# Reshaping a helical minibinder against a deazaflavin-dependent oxidoreductase

The surface this binder covers runs from an N-terminal segment with two exposed tryptophans to a polar patch built around a positively charged loop. It belongs to a nitroreductase family deazaflavin-dependent oxidoreductase from Chloroflexota, and the binder is a two-helix protein of 63 residues.

Target sequence: MSDWNISDWNKSVIEEFRANEGKNGGIYAGGRLLLLTTCGRKSGKPYTIPLGYQTDGDRFIIIAGSANPNWYRNLVADPRVKVEVGKESFEAIATPLTGEQREHFLRVARKLLQEAAERSKEYAEMVSEVVNDGPVVALQRVEGE

Starting binder: SKEEIMKILVEILKSLHELQKEIKELKKKTSDEEIRRKLSKLFGTVRGSGGDIVDILQDLEEN

Backbone model:
Amino acid sequence: MSDWNISDWNKSVIEEFRANEGKNGGIYAGGRLLLLTTCGRKSGKPYTIPLGYQTDGDRFIIIAGSANPNWYRNLVADPRVKVEVGKESFEAIATPLTGEQREHFLRVARKLLQEAAERSKEYAEMVSEVVNDGPVVALQRVEGE
Amino acid sequence: SKEEIMKILVEILKSLHELQKEIKELKKKTSDEEIRRKLSKLFGTVRGSGGDIVDILQDLEEN
Repeated sequence: MSDWNISDWNKSVIEEFRANEGKNGGIYAGGRLLLLTTCGRKSGKPYTIPLGYQTDGDRFIIIAGSANPNWYRNLVADPRVKVEVGKESFEAIATPLTGEQREHFLRVARKLLQEAAERSKEYAEMVSEVVNDGPVVALQRVEGE
Repeated sequence: SKEEIMKILVEILKSLHELQKEIKELKKKTSDEEIRRKLSKLFGTVRGSGGDIVDILQDLEEN
């Protein structure tokens, strides 16, 4: 009986996120995370990962901790993603940012990380593990839910 | 084989999930704030390791 699989891991991540209302562990936005669900680019399987985010008007901005993580590769192949933040869950379109928009959010992220590290030993330890030079992606809620 | 590797990685992921459950139960059994903080850090480390395993599984399945 191989009953347990990746989808059960996804469920546990989602359950923990909801039990904490998306708090605890994020470096941005007052320590809050969002859940990003992307589709596997060959299998179509859903993969759910908690990510720190910035807000920019109606958009959520996420930054990869490495150059080419799988969630980024997945959303490049299919930009239709699901987002859960706070108590809201919605579909979004993911758009990689380039040029000055990308550089802007990287600078904001580094400043926020530095400020968080000054407030908390826990955050200072987190910041030392974050590489903040990866892809930058904007998530735009799809209207008409 | 790739399939054998993936099967073992899923078993490791399951073990990490069970560790998270145990850490949560330990946190409920102590009121010492220093110990609770260290257990929270440990939980985060285990969560991160699970994420790394899922990333490897994606490399194997999606590339």

All structures and outcomes here are computed predictions, and none has been checked by experiment.

At the start, binder V10, L13, K14 and H17 in the first helix gather around target W4, with L13 and H17 also reaching target W9. The second helix passes target E16, W9, I6 and N70, and ends with binder E62 against the target's R41–S43 loop. Each mutant is made from and compared with the parent sequence, the best design so far.

## F to S at position 43, R to L at position 47

It would seem that these substitutions leave predicted affinity lower. Binder F43 rests against target E16, which the small serine hardly reaches. Binder L47 keeps arginine's contact with target V13 and adds P50, but has no charge to sustain the salt bridge to E16. Losing both holds on that glutamate may explain the decline.

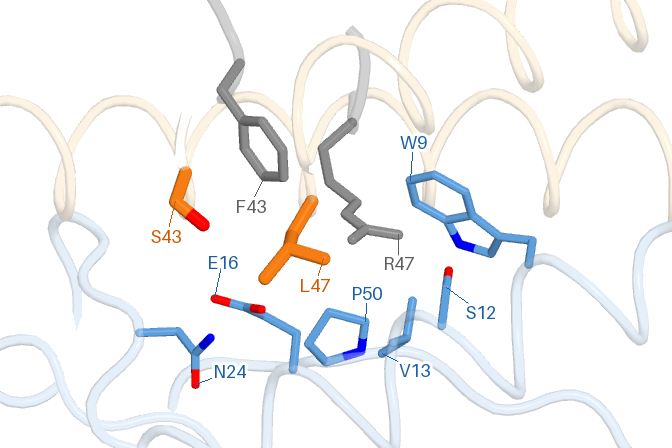
R to L at position 47 and F to S at position 43 near target V13, E16 and P50, with old side chains gray, new ones orange and target residues blue. These views use one predicted model apiece and draw its polar contacts as dashes; a bond that most other predictions lack is treated as absent in the text.

## H to D at position 17, D to Y at position 55

After these substitutions, the binder is predicted to bind far more loosely. In the parent, binder H17 lies against target W4 and W9, and binder D55 hydrogen-bonds to target N70. The mutant cannot be placed reliably, so its contacts are unknown. A carboxylate beside tryptophans or a bulky ring at a polar contact could each be costly.

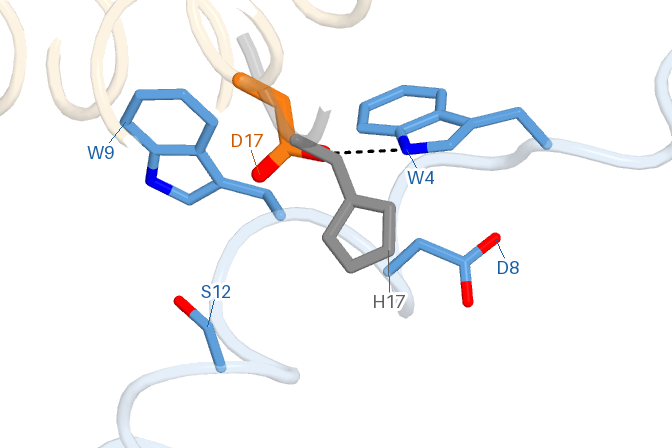
H to D at position 17, beside target W4, D8, W9 and S12.

## L to S at position 13, D to Q at position 55, E to F at position 62

Should the binder carry these substitutions, its affinity is expected to fall sharply, and no dependable binding arrangement emerges. Binder E62 normally accepts hydrogen bonds from the backbone of target R41, K42 and S43 and the side chains of S43 and Y47. Phenylalanine can accept none. The mutant also shrinks a side chain that covers the target's tryptophans and alters the partner of target N70, so the cause may be shared.

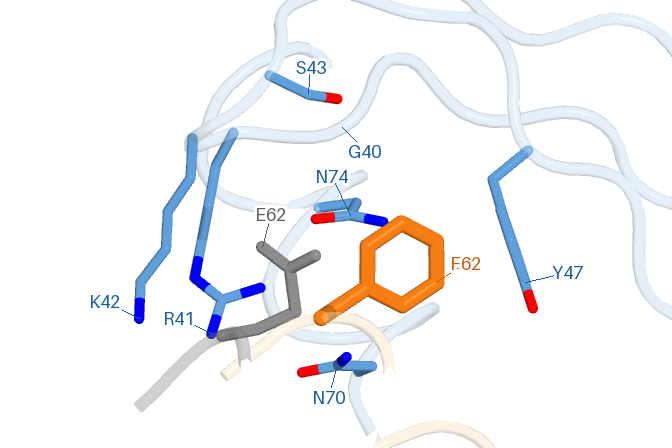
E to F at position 62, beside target G40–S43 and Y47.

## V to K at position 10, H to F at position 17

The affinity prediction for this pair is a decline from the parent sequence. Binder K10 only grazes target W4, where valine sits snugly. Binder F17 keeps both tryptophan contacts and adds target S12, while binder D55 loses its hydrogen bonds to target N70. Lysine looks the poorer fit, though the two effects are not separated.

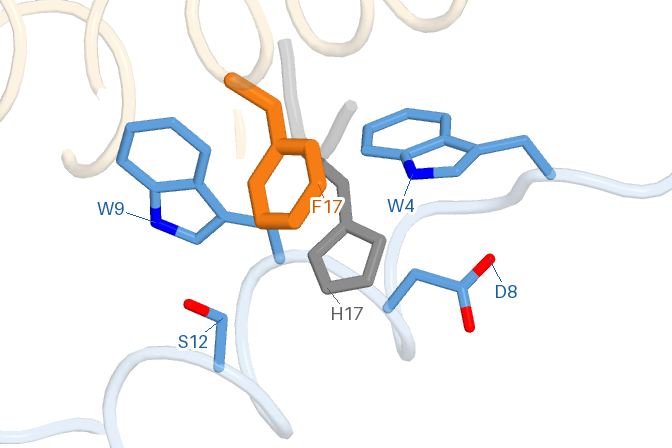
H to F at position 17, beside target W4, W9 and S12.

## G to P at position 50, E to Q at position 61, N to L at position 63

This mutant is one to drop, with far weaker predicted binding and no trustworthy placement. Proline probably disturbs the second helix near target W9. Glutamine cannot keep binder E61's salt bridge to target K45, and leucine cannot replace binder N63's side-chain hydrogen bonds to target R41 and R73.

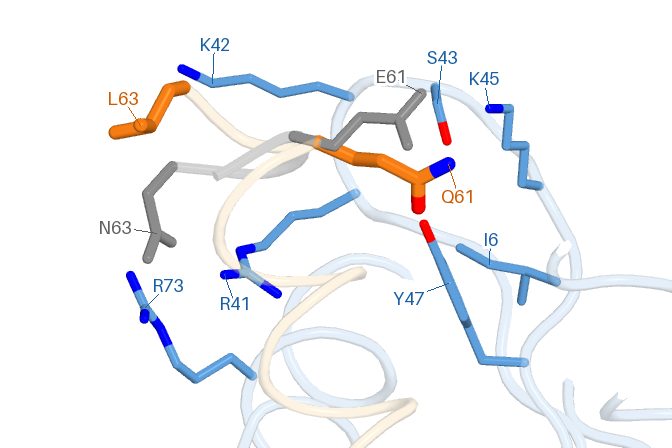
E to Q at position 61 and N to L at position 63, laid onto the parent's pose near target R41, K45, Y47 and R73.

## V to A at position 10, H to R at position 17, F to Y at position 43, E to R at position 62

It would seem that this set leaves modelled affinity far lower, with the binder's position unresolved. Arginine at 62 brings positive charge to a basic target loop that otherwise cradles a carboxylate. It is a natural suspect, although the side chains facing target W4, W9 and E16 change too.

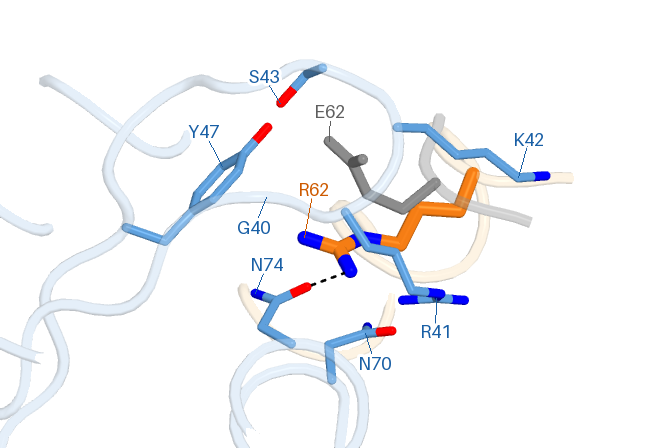
E to R at position 62, beside target R41, K42, S43 and Y47.

## M to K at position 6, K to E at position 28, L to I at position 57, N to S at position 63

After these substitutions, the binder is expected to bind more loosely. Binder positions 6 and 28 make no lasting target contact in either form, and I57 meets target I6 as leucine does. Binder S63 keeps a backbone hydrogen bond to target K42 but loses asparagine's bonds to R41 and R73. Hydrogen bonds to target N70 and N74 also disappear, suggesting a looser C-terminal end despite some new contacts.

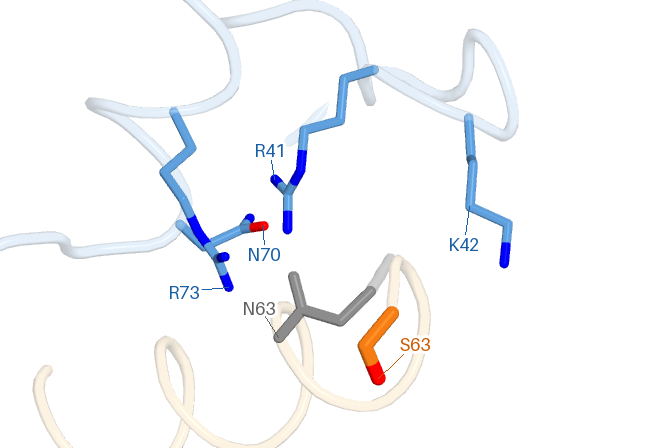
N to S at position 63, beside target R41, K42 and R73.

## V to L at position 10, K to W at position 27, F to Y at position 43, G to F at position 44

Should the binder carry these substitutions, its affinity is predicted to rise, and this mutant becomes the parent sequence. Binder L10 reaches target N5 and I6, whereas valine meets W4.

The three aromatic residues cover a new patch. Binder W27, at a position that had no stable contact, lies on target G26 and I27 and hydrogen-bonds to E122. Binder Y43 leaves target E16 for I27 and Y28, hydrogen-bonding to the latter. Binder F44 reaches target I27, Y28, M126 and E129, where glycine offers nothing. Burying this largely nonpolar surface plausibly outweighs the hydrogen bonds lost at target N70 and N74, but no single substitution can take the credit.

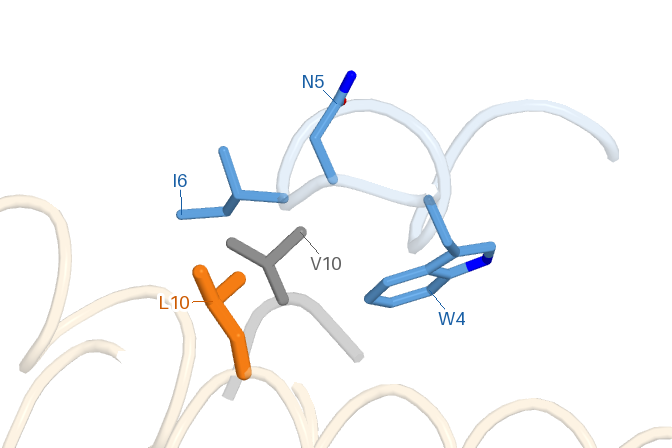
V to L at position 10, beside target W4, N5 and I6.

## H to Y at position 17, E to F at position 61

Computed affinity for this pair shows a decline from the parent sequence. Binder Y17 keeps the tryptophan contacts and adds target S12, but loses histidine's hydrogen bond to the backbone of target D8. Binder F61 gives up a salt bridge to target K45 and a hydrogen bond to Y47 for only glancing contact, probably a poor trade on this polar surface.

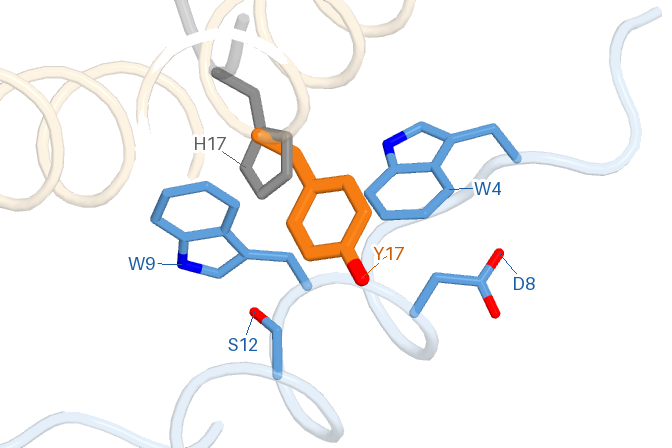
H to Y at position 17, beside target W4, D8, W9 and S12.

## K to V at position 14, W to V at position 27, R to V at position 37, L to K at position 57

This mutant is discarded, as it is predicted to bind much worse. The short valines at 14 and 27 lose contact with target W4 and with target G26, I27 and E122, respectively. Binder V37 still touches target K121 and adds E125, while binder K57 puts a charge near nonpolar target I6. Binder S40 and Y43 also leave target I27, so uncovering that residue likely contributes.

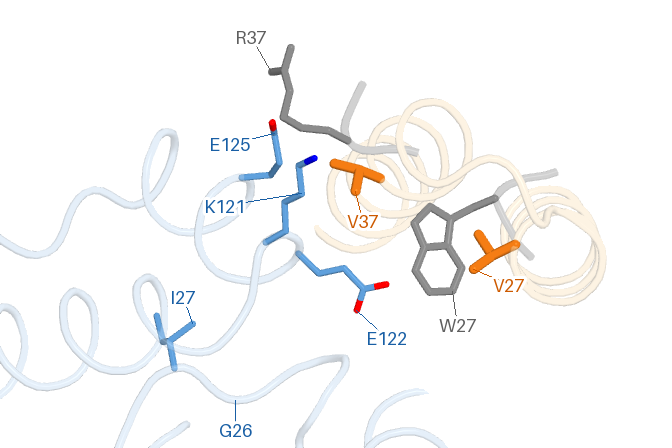
R to V at position 37 and W to V at position 27, near target G26, I27, K121, E122 and E125.

## D to R at position 52, N to Q at position 63

It would seem that these substitutions leave predicted affinity higher, and both are carried forward. The contacts do not explain why. Binder R52 just brushes target G65, where aspartate makes no lasting contact, and binder Q63 only skims target K42, losing a backbone hydrogen bond. A salt bridge to target E122 and contact with target E129 are also lost.

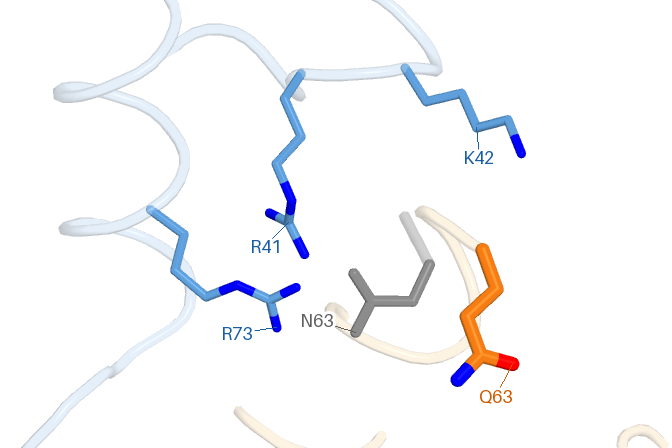
N to Q at position 63, beside target R41, K42 and R73.

## L to K at position 10, H to F at position 17, W to Y at position 27

After these substitutions, modelled binding is looser. Binder L10 touches target W4, N5 and I6 in the current parent, but lysine keeps only I6. Binder F17 holds both tryptophans without the bond to target D8, and binder Y27 keeps target I27 while trading G26 for E122. As before, lysine at 10 accompanies a decline, suggesting a preference for a nonpolar side chain there.

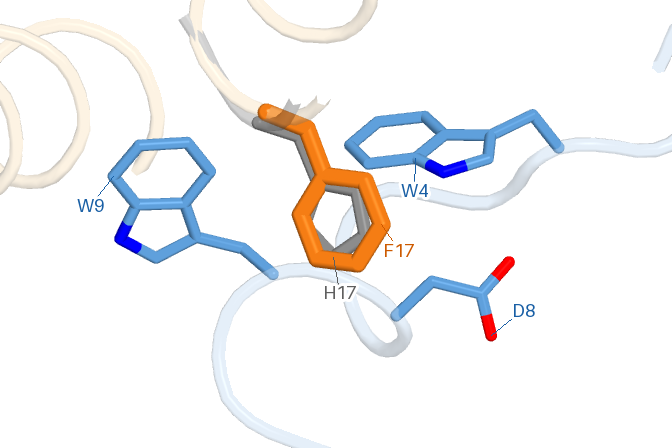
H to F at position 17, beside target W4, D8 and W9.

## L to I at position 13, K to Y at position 14, S to W at position 40, Q to I at position 58

Should the binder carry this set, its computed affinity will fall steeply. Binder I13 loses target I6, and binder I58 gains that contact but cannot keep glutamine's hydrogen bond to target N70. The larger rings add little: binder Y14 picks up target S2, and binder W40 meets only target I27, as serine does. Binder L10 also comes away from target W4 and I6, hinting at a disturbed fit along the first helix.

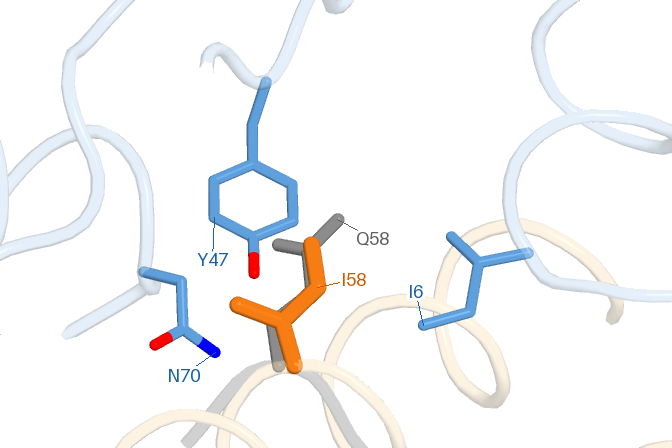
Q to I at position 58, beside target I6, Y47 and N70.

## G to F at position 50, E to Q at position 62

The affinity prediction here is a large decline from the parent sequence, with no reliable model of the complex. Glutamine resembles binder E62 in shape but lacks its charge and one acceptor oxygen, which probably weakens the hold on the target's R41–S43 loop. Phenylalanine may also crowd target W9, which binder G50 lightly touches.

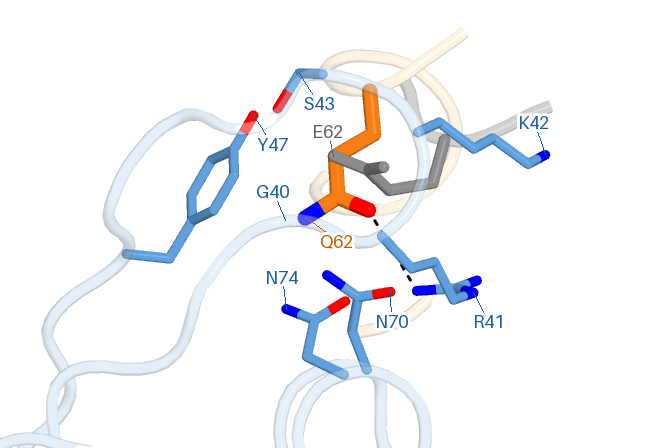
E to Q at position 62, beside target G40–S43 and Y47.

## I to E at position 5, D to S at position 32, R to E at position 52, L to I at position 57

This mutant is set aside, with weaker predicted binding. Binder positions 5 and 32 stay off the interface, E52 loses arginine's faint contact with target G65, and binder I57 still meets target I6. Elsewhere, binder L10 leaves target W4 and binder Y43 loses its hydrogen bond to target Y28. The effect may be indirect, as the contacts point to no one substitution.

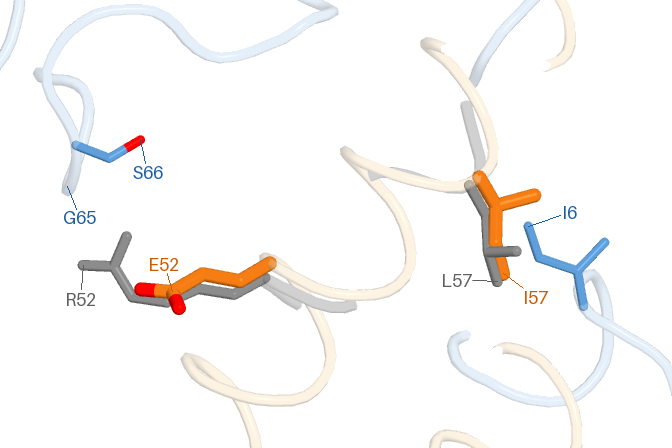
L to I at position 57 and R to E at position 52, near target I6, G65 and S66.

## L to F at position 13, E to Q at position 62

It would seem that this pair leaves predicted affinity far lower, and the binder finds no convincing placement. Phenylalanine may be too large for binder L13's place among target W4, I6 and W9. Still, Q62 now accompanies a large decline with two different partners, strengthening the case that the target loop needs a carboxylate.

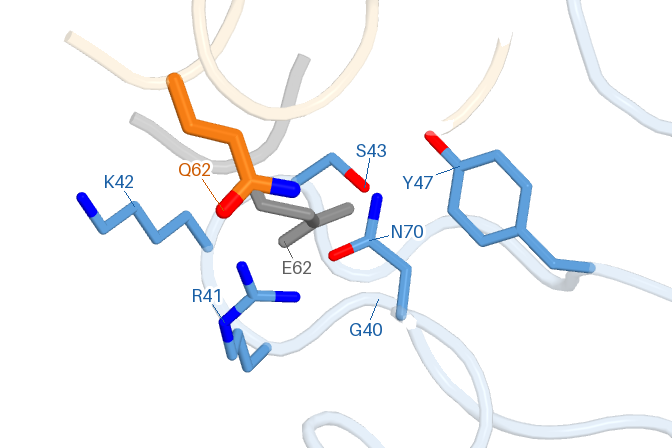
E to Q at position 62, beside target R41, K42, S43 and Y47.

## H to F at position 17, E to A at position 22, G to N at position 51

After these substitutions, the binder is predicted to bind tighter, and all three are kept. Binder F17 lies against target W4 and W9, giving up the hydrogen bond to target D8. Binder N51 hydrogen-bonds to target W9, which glycine scarcely reaches, while binder position 22 stays off the interface. A better fit around the tryptophans is a plausible cause. Both earlier F17 mutants also carry K10, a reminder that a decline does not condemn every substitution in a set.

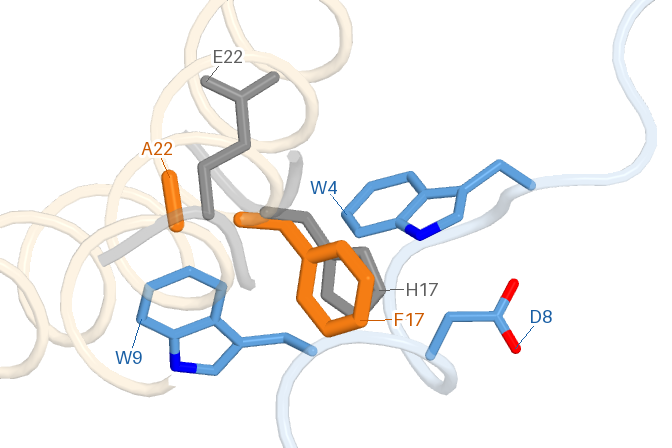
H to F at position 17 and E to A at position 22, shown with target W4, D8 and W9.

## Y to H at position 43, F to W at position 44

Should the binder carry this pair, its affinity is expected to fall. Binder H43 keeps target I27 but loses both packing and a hydrogen bond with target Y28, perhaps because it is shorter than tyrosine. Binder W44 retains target I27 and Y28 and adds M126, while binder Q20 leaves target W9.

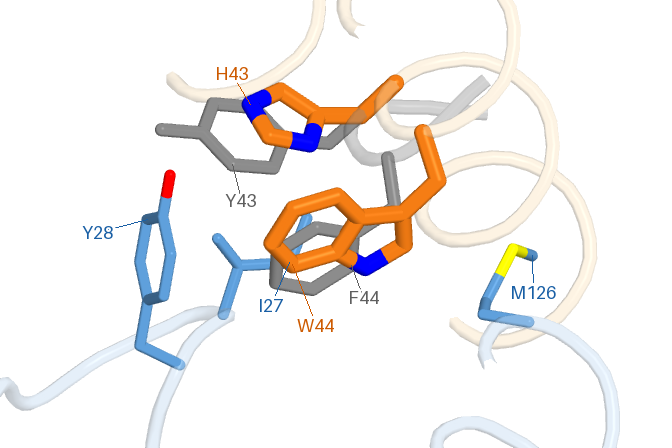
F to W at position 44 and Y to H at position 43, beside target I27, Y28 and M126.

## The resulting design

The best design is the mutant that introduces F17, A22 and N51, and it inherits L10, W27, Y43, F44, R52 and Q63. It is predicted to bind far better than the starting binder, and its interface is modelled with confidence.

Final binder: SKEEIMKILLEILKSLFELQKAIKELWKKTSDEEIRRKLSKLYFTVRGSGNRIVDILQDLEEQ

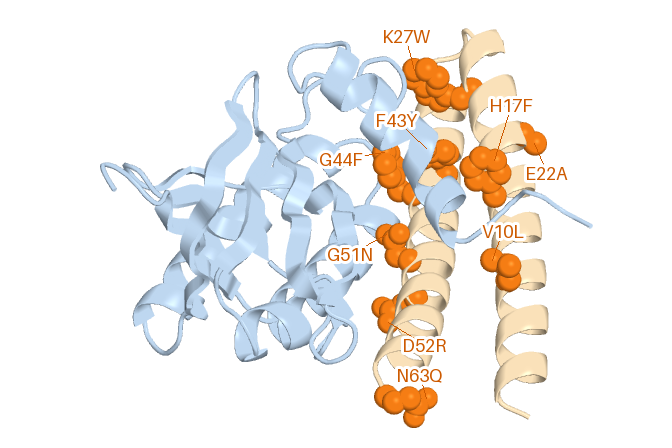
The final complex, with the target pale blue, the binder pale orange and side chains that differ from the start as orange spheres.

## What this target wants from a binder

Because substitutions always come in groups here, preferences at single positions are inferences. Around target W4, I6 and W9, the predictions favor nonpolar cover from binder L10, L13, L16, F17, V54 and L57, with hydrogen bonds from binder R47 and N51. Around target G26, I27 and Y28, they favor aromatic binder residues W27, Y43 and F44, with the tyrosine also supplying a hydrogen bond.

At the basic patch, they favor acidic and polar side chains. Binder E62 appears central, holding the target's R41–S43 loop and Y47. Binder D59 pairs with target R41 and R73, binder E61 bonds to target Y47, and binder D55 and Q58 engage target N70.

The predictions argue against replacing binder E62, putting charge at positions 10, 17 or 57, shrinking the aromatics at 27 or 43, making 58 or 61 nonpolar, and placing proline or a bulky ring at 50.